A binder for this site on the winged helix domain of homologous-pairing protein 2 had to solve a mixed chemical problem. Positive and negative side chains lay close together, interspersed with an exposed tryptophan and several prolines. Any polar group buried there would give up its water and need a partner in return.

The target sequence was: MADSQANSVPRQPGEPPPEQVYAEMNPCEPYSVSNIVDTFEDTSRWTVQRRLNTLVEDGKISKKKHGENRVSYWIPK

The starting antibody Fv was: VH: QVQLLESGAVLARPGTSVKISCKASGFTFTNFEMHWVKQRPGQGLEWIGGNIGDDGETMYDPKFQGRVTITADTSTSTVFMELSSLRSEDTAVYYCARNTSGNLRYWGQGTLVTVSS VL: DIQMTQSPSSLSASVGDRVTITCKASQDIYNLLSWYQQKPEKAPKSLIYYADNLADGVPSRFSGSGSGTDYTLTISSLQPEDFATYYCLQNFGDPFTFGGGTKVEIK

Folding the sequences together gives this model.
Amino acid sequence: MADSQANSVPRQPGEPPPEQVYAEMNPCEPYSVSNIVDTFEDTSRWTVQRRLNTLVEDGKISKKKHGENRVSYWIPK
Amino acid sequence: QVQLLESGAVLARPGTSVKISCKASGFTFTNFEMHWVKQRPGQGLEWIGGNIGDDGETMYDPKFQGRVTITADTSTSTVFMELSSLRSEDTAVYYCARNTSGNLRYWGQGTLVTVSS
Amino acid sequence: DIQMTQSPSSLSASVGDRVTITCKASQDIYNLLSWYQQKPEKAPKSLIYYADNLADGVPSRFSGSGSGTDYTLTISSLQPEDFATYYCLQNFGDPFTFGGGTKVEIK
């Protein structure tokens, strides 16, 4: 039996690739995970956070921890 | 120096639960994803689920949904995996691994769970 | 789920041979693919991440390539210590899925 909520999403991960997350960011503006999640109606925090981590490692965005549980991401100049 | 130290081997009966741990040292626990990977004897690797240390988000393979719970204790830098309603096919080595940018770079030594009726 | 078809399932080769292992994804995974080496009774070891980045401490004879759905691990000159099982992993989609593995035996 197909999972009713999971089956409405394509069998693929279905969530935005890193480039699509990047496209939602304005240069030099700080974003939290929640800020990015709110731009995608169907995307989980899990997925968005992993995309942001990938973009950081790929050098396309920067990350700063402001404390134990606050993190900002931005496209540097 | 980064280390992931897993808890000891477990012998369990079908229908019961097991909770195993993975203690991280040599880094700040909240900066990474922690994942659990299963390997049955003589077989390949299978992802179970993961936990993002920054805000505690978790995700599980649907095959384990309802039976697995991954939690973390940031004060002790320890991740736990609890698997319930154990079956004989749950007999396996369970690895914890730290993921950074899509790379499971550091692995624990594995915890053997044996389920016997 | 994204299916990862890894081939071959096993191979035998001589020291010095060029070895190629492939993984094919059932959909685009946007280079979110990594390769691991596992020796008997040991935890897996990271070789390649993000399709073509060599992990620290991994010999340069290992390389990764590919995009879209088709990815390749290459060992340019096989060495005796490369006897192991190799796995690919996609971490684009949930659940993460491994390829079935490739056992490499040295003649």
């Amino acid at each position: 039996m197909a999972d009713s909520q999971a089956n409405s999403v394509p069998r693929q991960p279905g969530e935005p690739p890193p480039e699509q997350v990047y496209a939602e960011m304005n240069p030099c503006e700080p974003y939290s995970v929640s800020n990015i999640v709110d731009t995608f109606e169907d995307t989980s925090r899990w997925t968005v956070q992993r995309r942001l981590n990938t973009l950081v490692e790929d050098g396309k965005i920067s990350k700063k921890k402001h404390g134990e549980n606050r993190v900002s991401y931005w496209i540097p100049k | 120096q980064v280390q992931l130290l897993e808890s000891g081997a477990v012998l369990a009966r079908p229908g019961t639960s097991v909770k195993i741990s993975c203690k991280a040292s040599g880094f700040t626990f909240t900066n990474f994803e922690m994942h659990w990977v299963k390997q049955r004897p003589g077989q390949g690797l299978e992802w179970i689920g993961g936990n993002i240390g920054d805000d505690g988000e978790t995700m599980y393979d649907p095959k384990f949904q309802g039976r697995v719970t991954i939690t973390a204790d940031t004060s002790t830098s320890t991740v736990f995996m609890e698997l319930s309603s154990l079956r004989s096919e749950d007999t396996a080595v369970y690895y914890c691994a730290r993921n950074t940018s899509g790379n499971l770079r550091y692995w624990g030594q594995g915890t053997l769970v044996t389920v016997s009726s | 789920d994204i299916q990862m078809t890894q081939s071959p399932s096993s191979l035998s080769a001589s020291v010095g041979d060029r070895v190629t292992i492939t993984c094919k994804a059932s959909q685009d995974i946007y280079n979110l693919l990594s390769w691991y080496q596992q020796k008997p009774e040991k935890a897996p070891k990271s070789l390649i991440y993000y399709a073509d980045n060599l992990a620290d401490g991994v010999p340069s004879r290992f390389s990764g390539s590919g995009s879209g759905t088709d990815y390749t691990l290459t060992i340019s000159s096989l060495q005796p210590e490369d006897f192991a099982t190799y796995y690919c992993l996609q971490n684009f989609g949930d659940p993460f899925t491994f390829g079935g593995g490739t056992k490499v035996e040295i003649k």

Numbering runs sequentially along each chain. All structures and effects on binding were computed, and none was tested by experiment. Each candidate was built on the best design so far and compared with it, and mutations were carried forward only where stated.

The first candidate combined light N91Y and G93N. N91 had hydrogen bonded to target R50 through its backbone, while G93 had no steady contact. For predicted binding, the pair was very harmful. No reliable pose emerged, so crowding by the tyrosine near R50 was only a possible explanation.

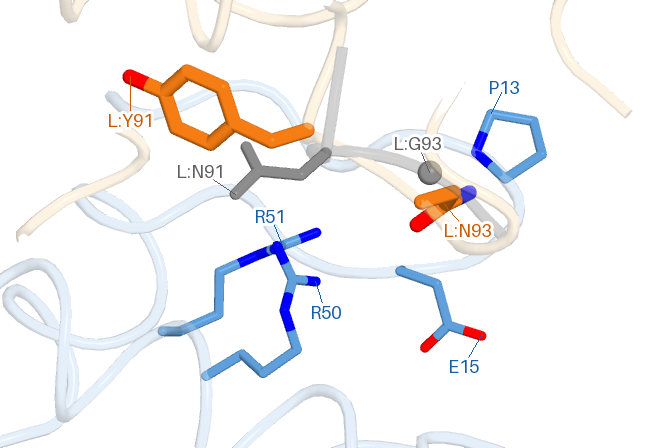
Light N91Y and G93N are shown near target E15, R50 and R51, with old side chains gray, new ones orange and target residues blue. Dashes in these pictures mark polar contacts in a single prediction; a bond that most other predictions lack is treated as absent in the text.

Next came heavy G50W and light F92W. The glycine had grazed target W46, and the phenylalanine had rested on target P17 and R51, with backbone hydrogen bonds to R50 and R51. The expected effect was much weaker binding. The complex could not be modeled confidently, perhaps because one or both tryptophans lacked room.

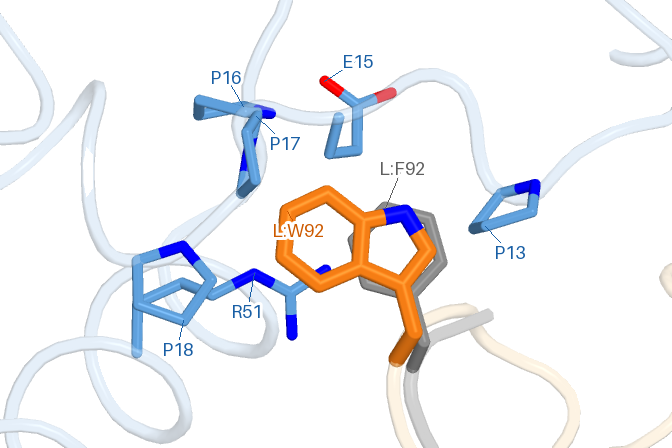
Light F92W, laid onto the earlier design's pose, is shown near target E15, P17 and R51.

Heavy S101Y and light F96L replaced a serine that brushed target E57 and a phenylalanine that lay against target R50. Introduced into the binder, they left predicted affinity about the same. The tyrosine packed against target T54, E57 and D58 and hydrogen bonded to D58, while the leucine hardly reached R50. Gains and losses may have canceled.

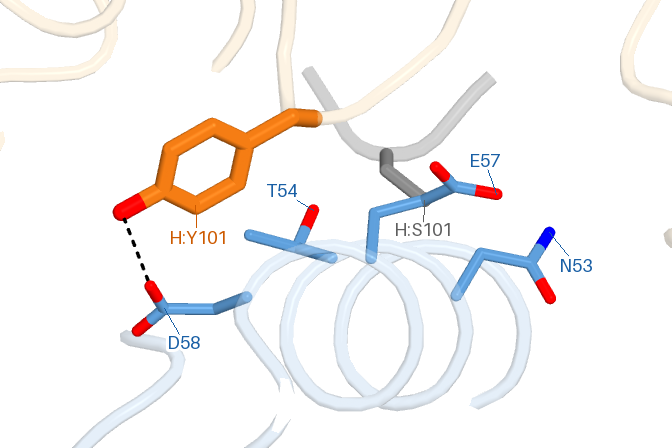
Heavy S101Y is shown beside target T54, E57 and D58.

Heavy E33L was paired with heavy G50I. E33 had packed against target R50 and hydrogen bonded to N53, and G50 lay at the edge of target W46. Together the mutations produced a large loss in predicted binding. No dependable pose remained. Removing an acid beside an arginine and filling the glycine's space were both plausible causes.

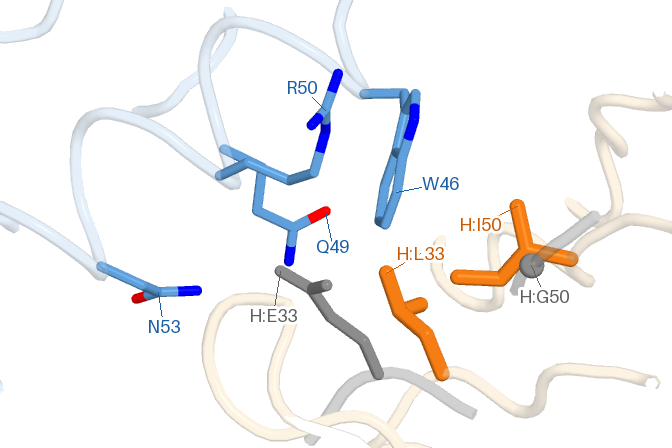
Heavy E33L and G50I are shown near target W46, R50 and N53.

Another candidate carried heavy T30S, heavy G50R and light Y50A, at positions that had lightly touched target K65, W46 and D58, respectively. For modeled binding, this was severely harmful, and again the pose was uncertain. Each larger residue tried at heavy 50 had now accompanied this result, suggesting a tight space, although none was tested alone.

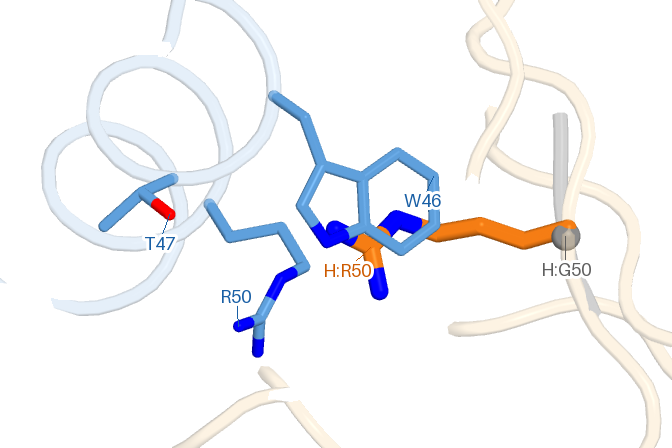
Heavy G50R, laid onto the earlier design's pose, is shown near target W46, T47 and R50.

Heavy D54E lengthened an acid that formed a salt bridge with target K65, and heavy G102S replaced a glycine with no steady contact. The prediction was stronger binding, and both were carried forward. E54 reached target K63 as well as K65, and S102 hydrogen bonded to target T54. Either the added reach or the new hydroxyl could have helped.

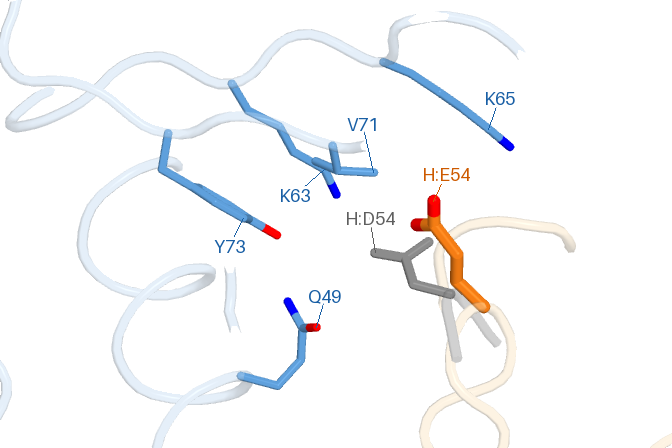
Heavy D54E is shown with target K63 and K65.

Heavy E54D and S102H then altered those same partners of the target lysines and T54. In this binder, computed affinity was compromised. The aspartate still bridged both lysines, so reach alone could not explain the earlier gain. The histidine packed against T54 and hydrogen bonded to target E57, but the bond to T54 disappeared, as did light L32's contact with target P18. A small hydroxyl seemed the better fit.

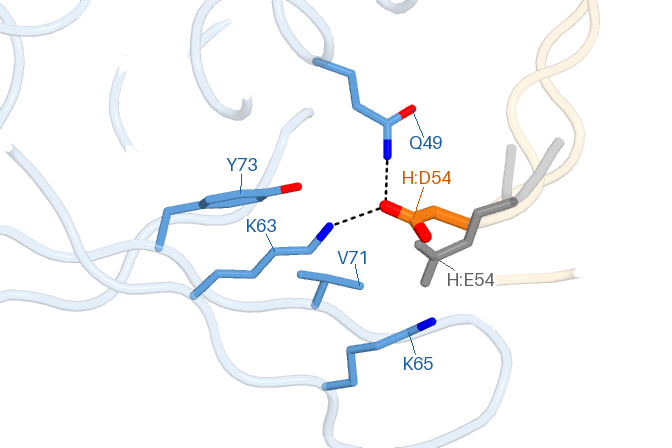
Heavy E54D is shown with target K63 and K65.

Heavy S101A came with light F92L. The serine's backbone had bonded to target E57, while the phenylalanine had covered target G14, E15, P17 and R51 and made backbone bonds to R50 and R51. These mutations produced a loss in predicted binding. Alanine kept the backbone bond, but leucine retained only the P17 packing and the R51 bond. The smaller, nonaromatic side chain probably covered this patch less well.

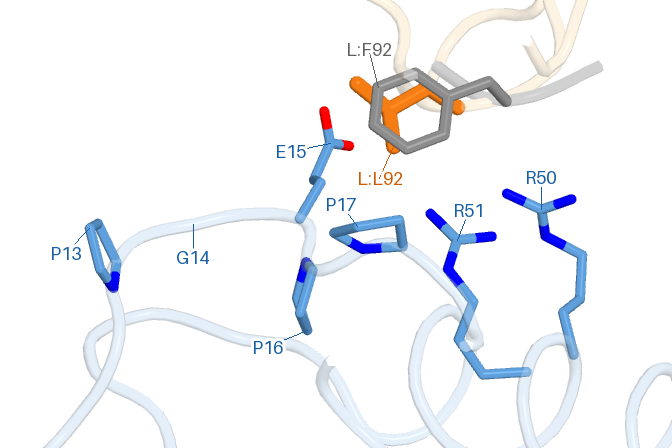
Light F92L is shown against target G14, E15, P17 and R51.

Heavy G53A and N99D changed residues that had no steady contact with the target. For predicted binding, they were beneficial, and both were retained. A53 still made no lasting contact, but D99 formed a salt bridge with target R50, and heavy D55 settled against target Q49. Pairing with the arginine probably outweighed repulsion from nearby target E57.

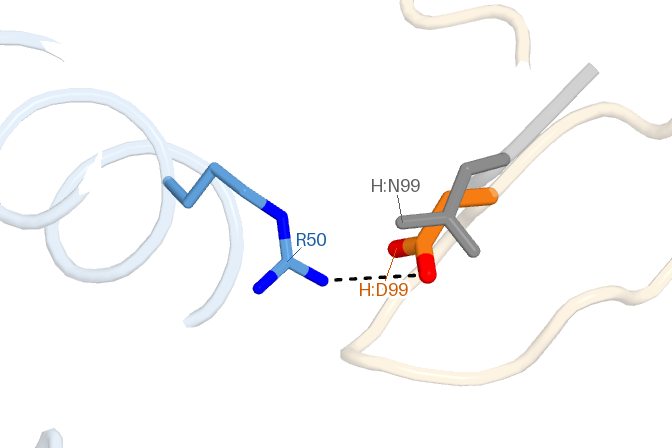
Heavy N99D is shown with target R50.

The next candidate combined heavy E57L, light G93K and light F96L. The glutamate had packed against target R45 and W46 and formed a salt bridge with R45. The glycine had skimmed target E15, and the phenylalanine had lain against R50. Binding was expected to strengthen, and all three were kept. L57 packed against R45, W46 and Q49, K93 lay against E15, and L96 largely withdrew from R50, which now hydrogen bonded to the light N91 side chain. A nonpolar neighbor may have suited the tryptophan well enough to repay the lost salt bridge, though no mutation was isolated.

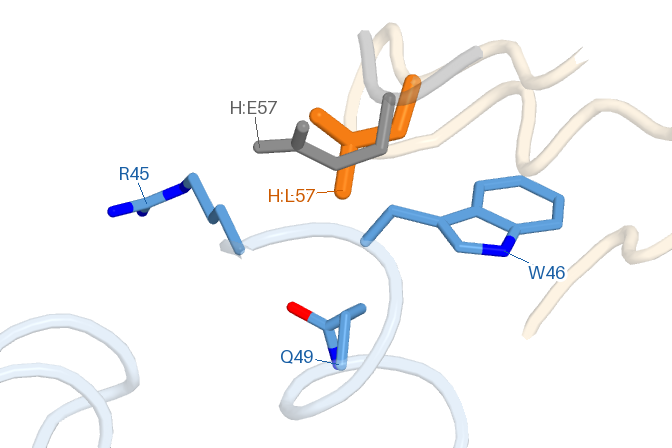
Heavy E57L is shown against target R45, W46 and Q49.

Heavy S101T and light Y30I replaced a serine bonded to target E57 and D58 and a tyrosine resting on target P17. With these in the binder, modeled affinity fell sharply. Threonine kept its backbone bond to E57 but lost D58, and isoleucine still touched P17. Elsewhere, light F92 left P17 and heavy E54 lost target K63. The branched side chains may have disturbed the fit more widely.

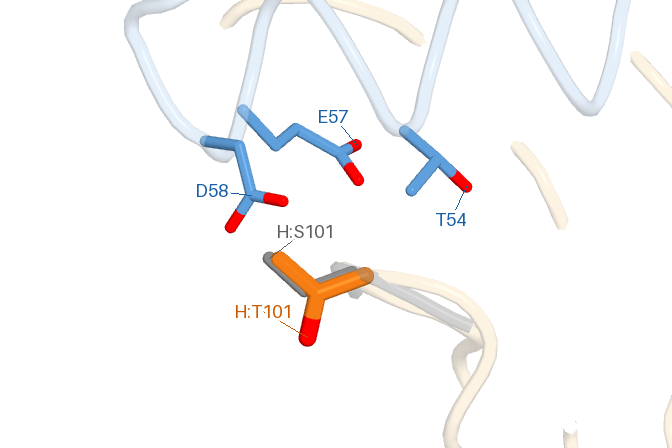
Heavy S101T is shown beside target T54, E57 and D58.

Heavy R98Q, heavy D99G and light L32D were tried together. R98 had barely reached target E57, D99 had paired with target R50, and L32 had packed against target P18. Introduced into the best design so far, they caused a large predicted loss in binding. None of the new residues held a steady contact, and the pose shifted. Losing a charge pair while putting an acid beside a proline probably removed support from both chains.

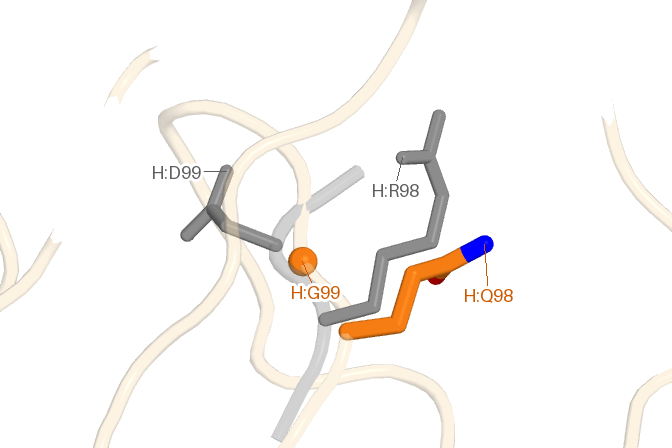
Heavy D99G and R98Q are shown with the old binder laid onto the new pose and no target residue near enough to draw.

Light N91D and L96F both concerned target R50, which N91 had hydrogen bonded to and L96 had only grazed. For computed binding, the combination was harmful. D91 gained a salt bridge and F96 packed against the arginine, but light F92 lost target P17 and heavy S102 lost its backbone bond to target T54. Extra contact at R50 apparently came at a cost elsewhere.

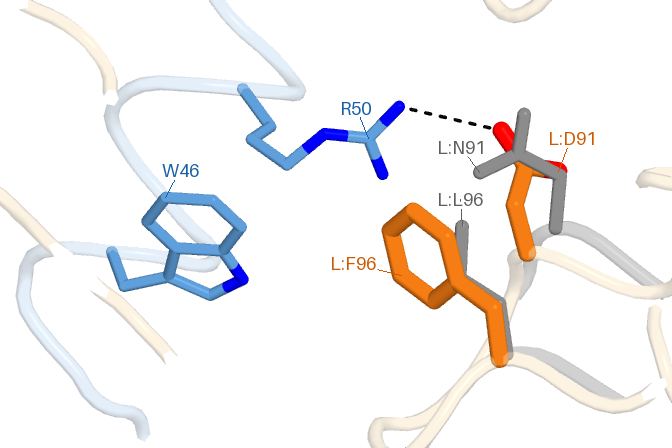
Light N91D and L96F are shown near target W46 and R50.

Light A55E changed a residue with no steady contact, and light F92Y changed the ring lying on target E15 and P17. The expectation was essentially unchanged binding. E55 made no lasting contact. Y92 hydrogen bonded to the backbone of target E15 and kept its own backbone bond to R51, but no longer packed on P17, possibly an even exchange.

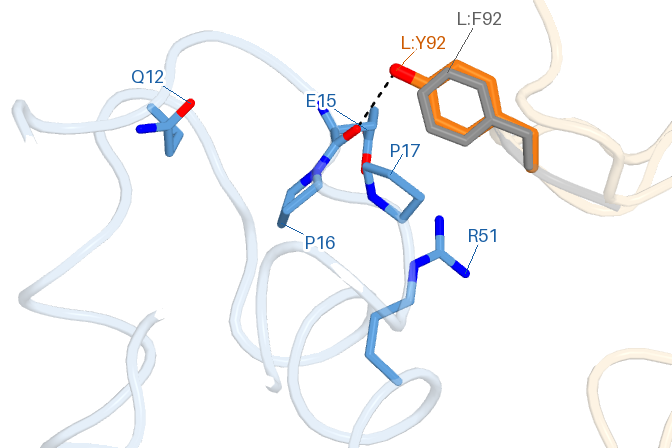
Light F92Y is shown near target E15, P17 and R51.

Heavy T30G, L57Y and S102R followed. T30 had made a backbone bond to target K63, L57 had covered target R45, W46 and Q49, and S102 had bonded to target T54. The resulting binder's predicted affinity was badly compromised. Y57 kept the packing and added a hydrogen bond to R45, but G30 lost K63. R102 still bonded to T54 yet brought positive charge close to target R50, making repulsion a likely contributor.

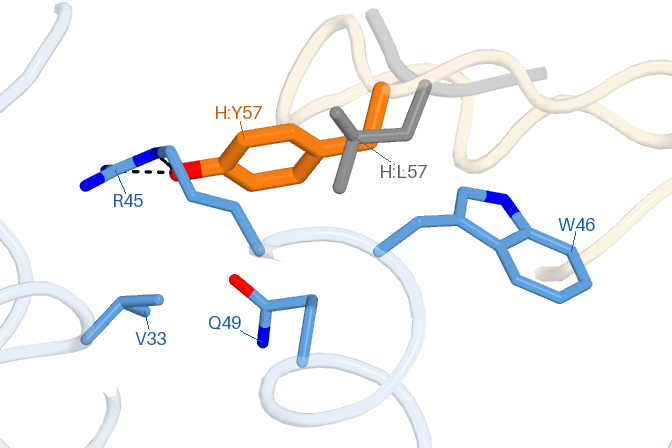
Heavy L57Y is shown against target R45, W46 and Q49.

Heavy D55N and light N91D altered an aspartate packed against target Q49 and the asparagine bonded to target R50. They produced a loss in modeled binding. N55 hydrogen bonded to Q49 and D91 formed a salt bridge with R50, while heavy T30 and N31 lost their contacts with target K63, N53 and E57. Those losses may have outweighed the local gains.

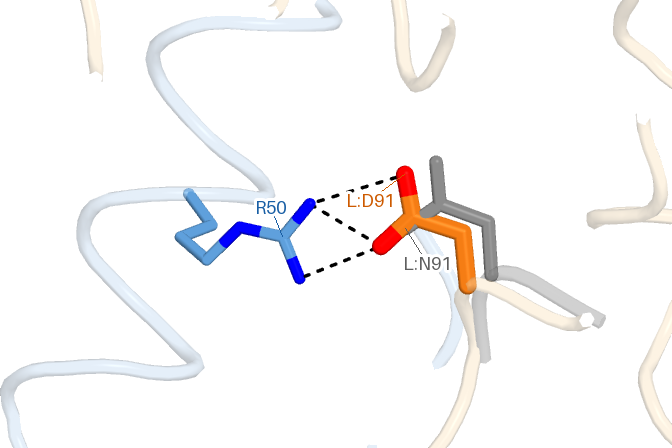
Light N91D is shown with target R50.

Light N91D was also combined with light D94V. N91 had bonded to target R50, while D94 had hydrogen bonded to target W46 and sat near the like charge of target E15. For predicted binding, this pair was harmful. D91 again paired with R50, and V94 made a backbone bond to E15 but gave up W46. Every candidate carrying D91 had fallen short, though never with that mutation alone. With heavy E33 and D99 already serving R50, another buried acid may have cost more than it returned.

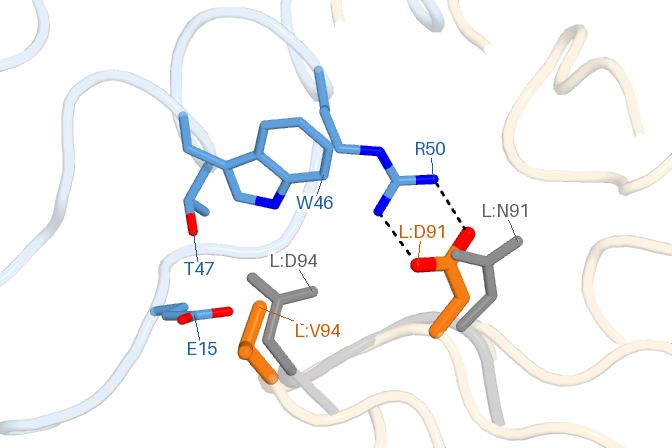
Light D94V and N91D are shown near target E15, W46 and R50.

The best design overall was therefore the one completed by heavy E57L with light G93K and F96L, which also carried heavy G53A, D54E, N99D and G102S. It had a confidently modeled interface and was predicted to bind far better than the starting Fv.

Its sequence was: VH: QVQLLESGAVLARPGTSVKISCKASGFTFTNFEMHWVKQRPGQGLEWIGGNIAEDGLTMYDPKFQGRVTITADTSTSTVFMELSSLRSEDTAVYYCARDTSSNLRYWGQGTLVTVSS VL: DIQMTQSPSSLSASVGDRVTITCKASQDIYNLLSWYQQKPEKAPKSLIYYADNLADGVPSRFSGSGSGTDYTLTISSLQPEDFATYYCLQNFKDPLTFGGGTKVEIK

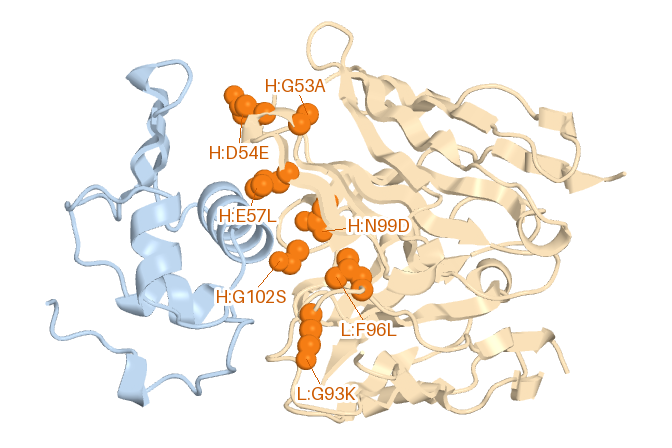
The whole final complex is shown with the target pale blue, the binder pale orange and the side chains that differ from the start as orange spheres.

Since mutations always came in groups, the preferences of individual positions remained inferences. Around target R50, the predictions favored acids at heavy 33 and 99, a neutral asparagine at light 91 and leucine at light 96. Around target W46, they favored packing from heavy H35, I52, L57 and M59, a hydrogen bond from light D94 and glycine at heavy 50. An acid at heavy 54 suited target K63 and K65, and serines at heavy 101 and 102 suited T54, E57 and D58, although tyrosine seemed tolerable at 101. The target's proline-rich stretch was best served by light Y30, L32 and either phenylalanine or tyrosine at light 92, with light K93 beside target E15.

The predictions argued against bulk at heavy 50, a large or positive residue at heavy 102, stripping the acids that paired with target R50 and adding another at light 91. They favored a new salt bridge or hydrogen bond mainly when the rest of the interface stayed in place.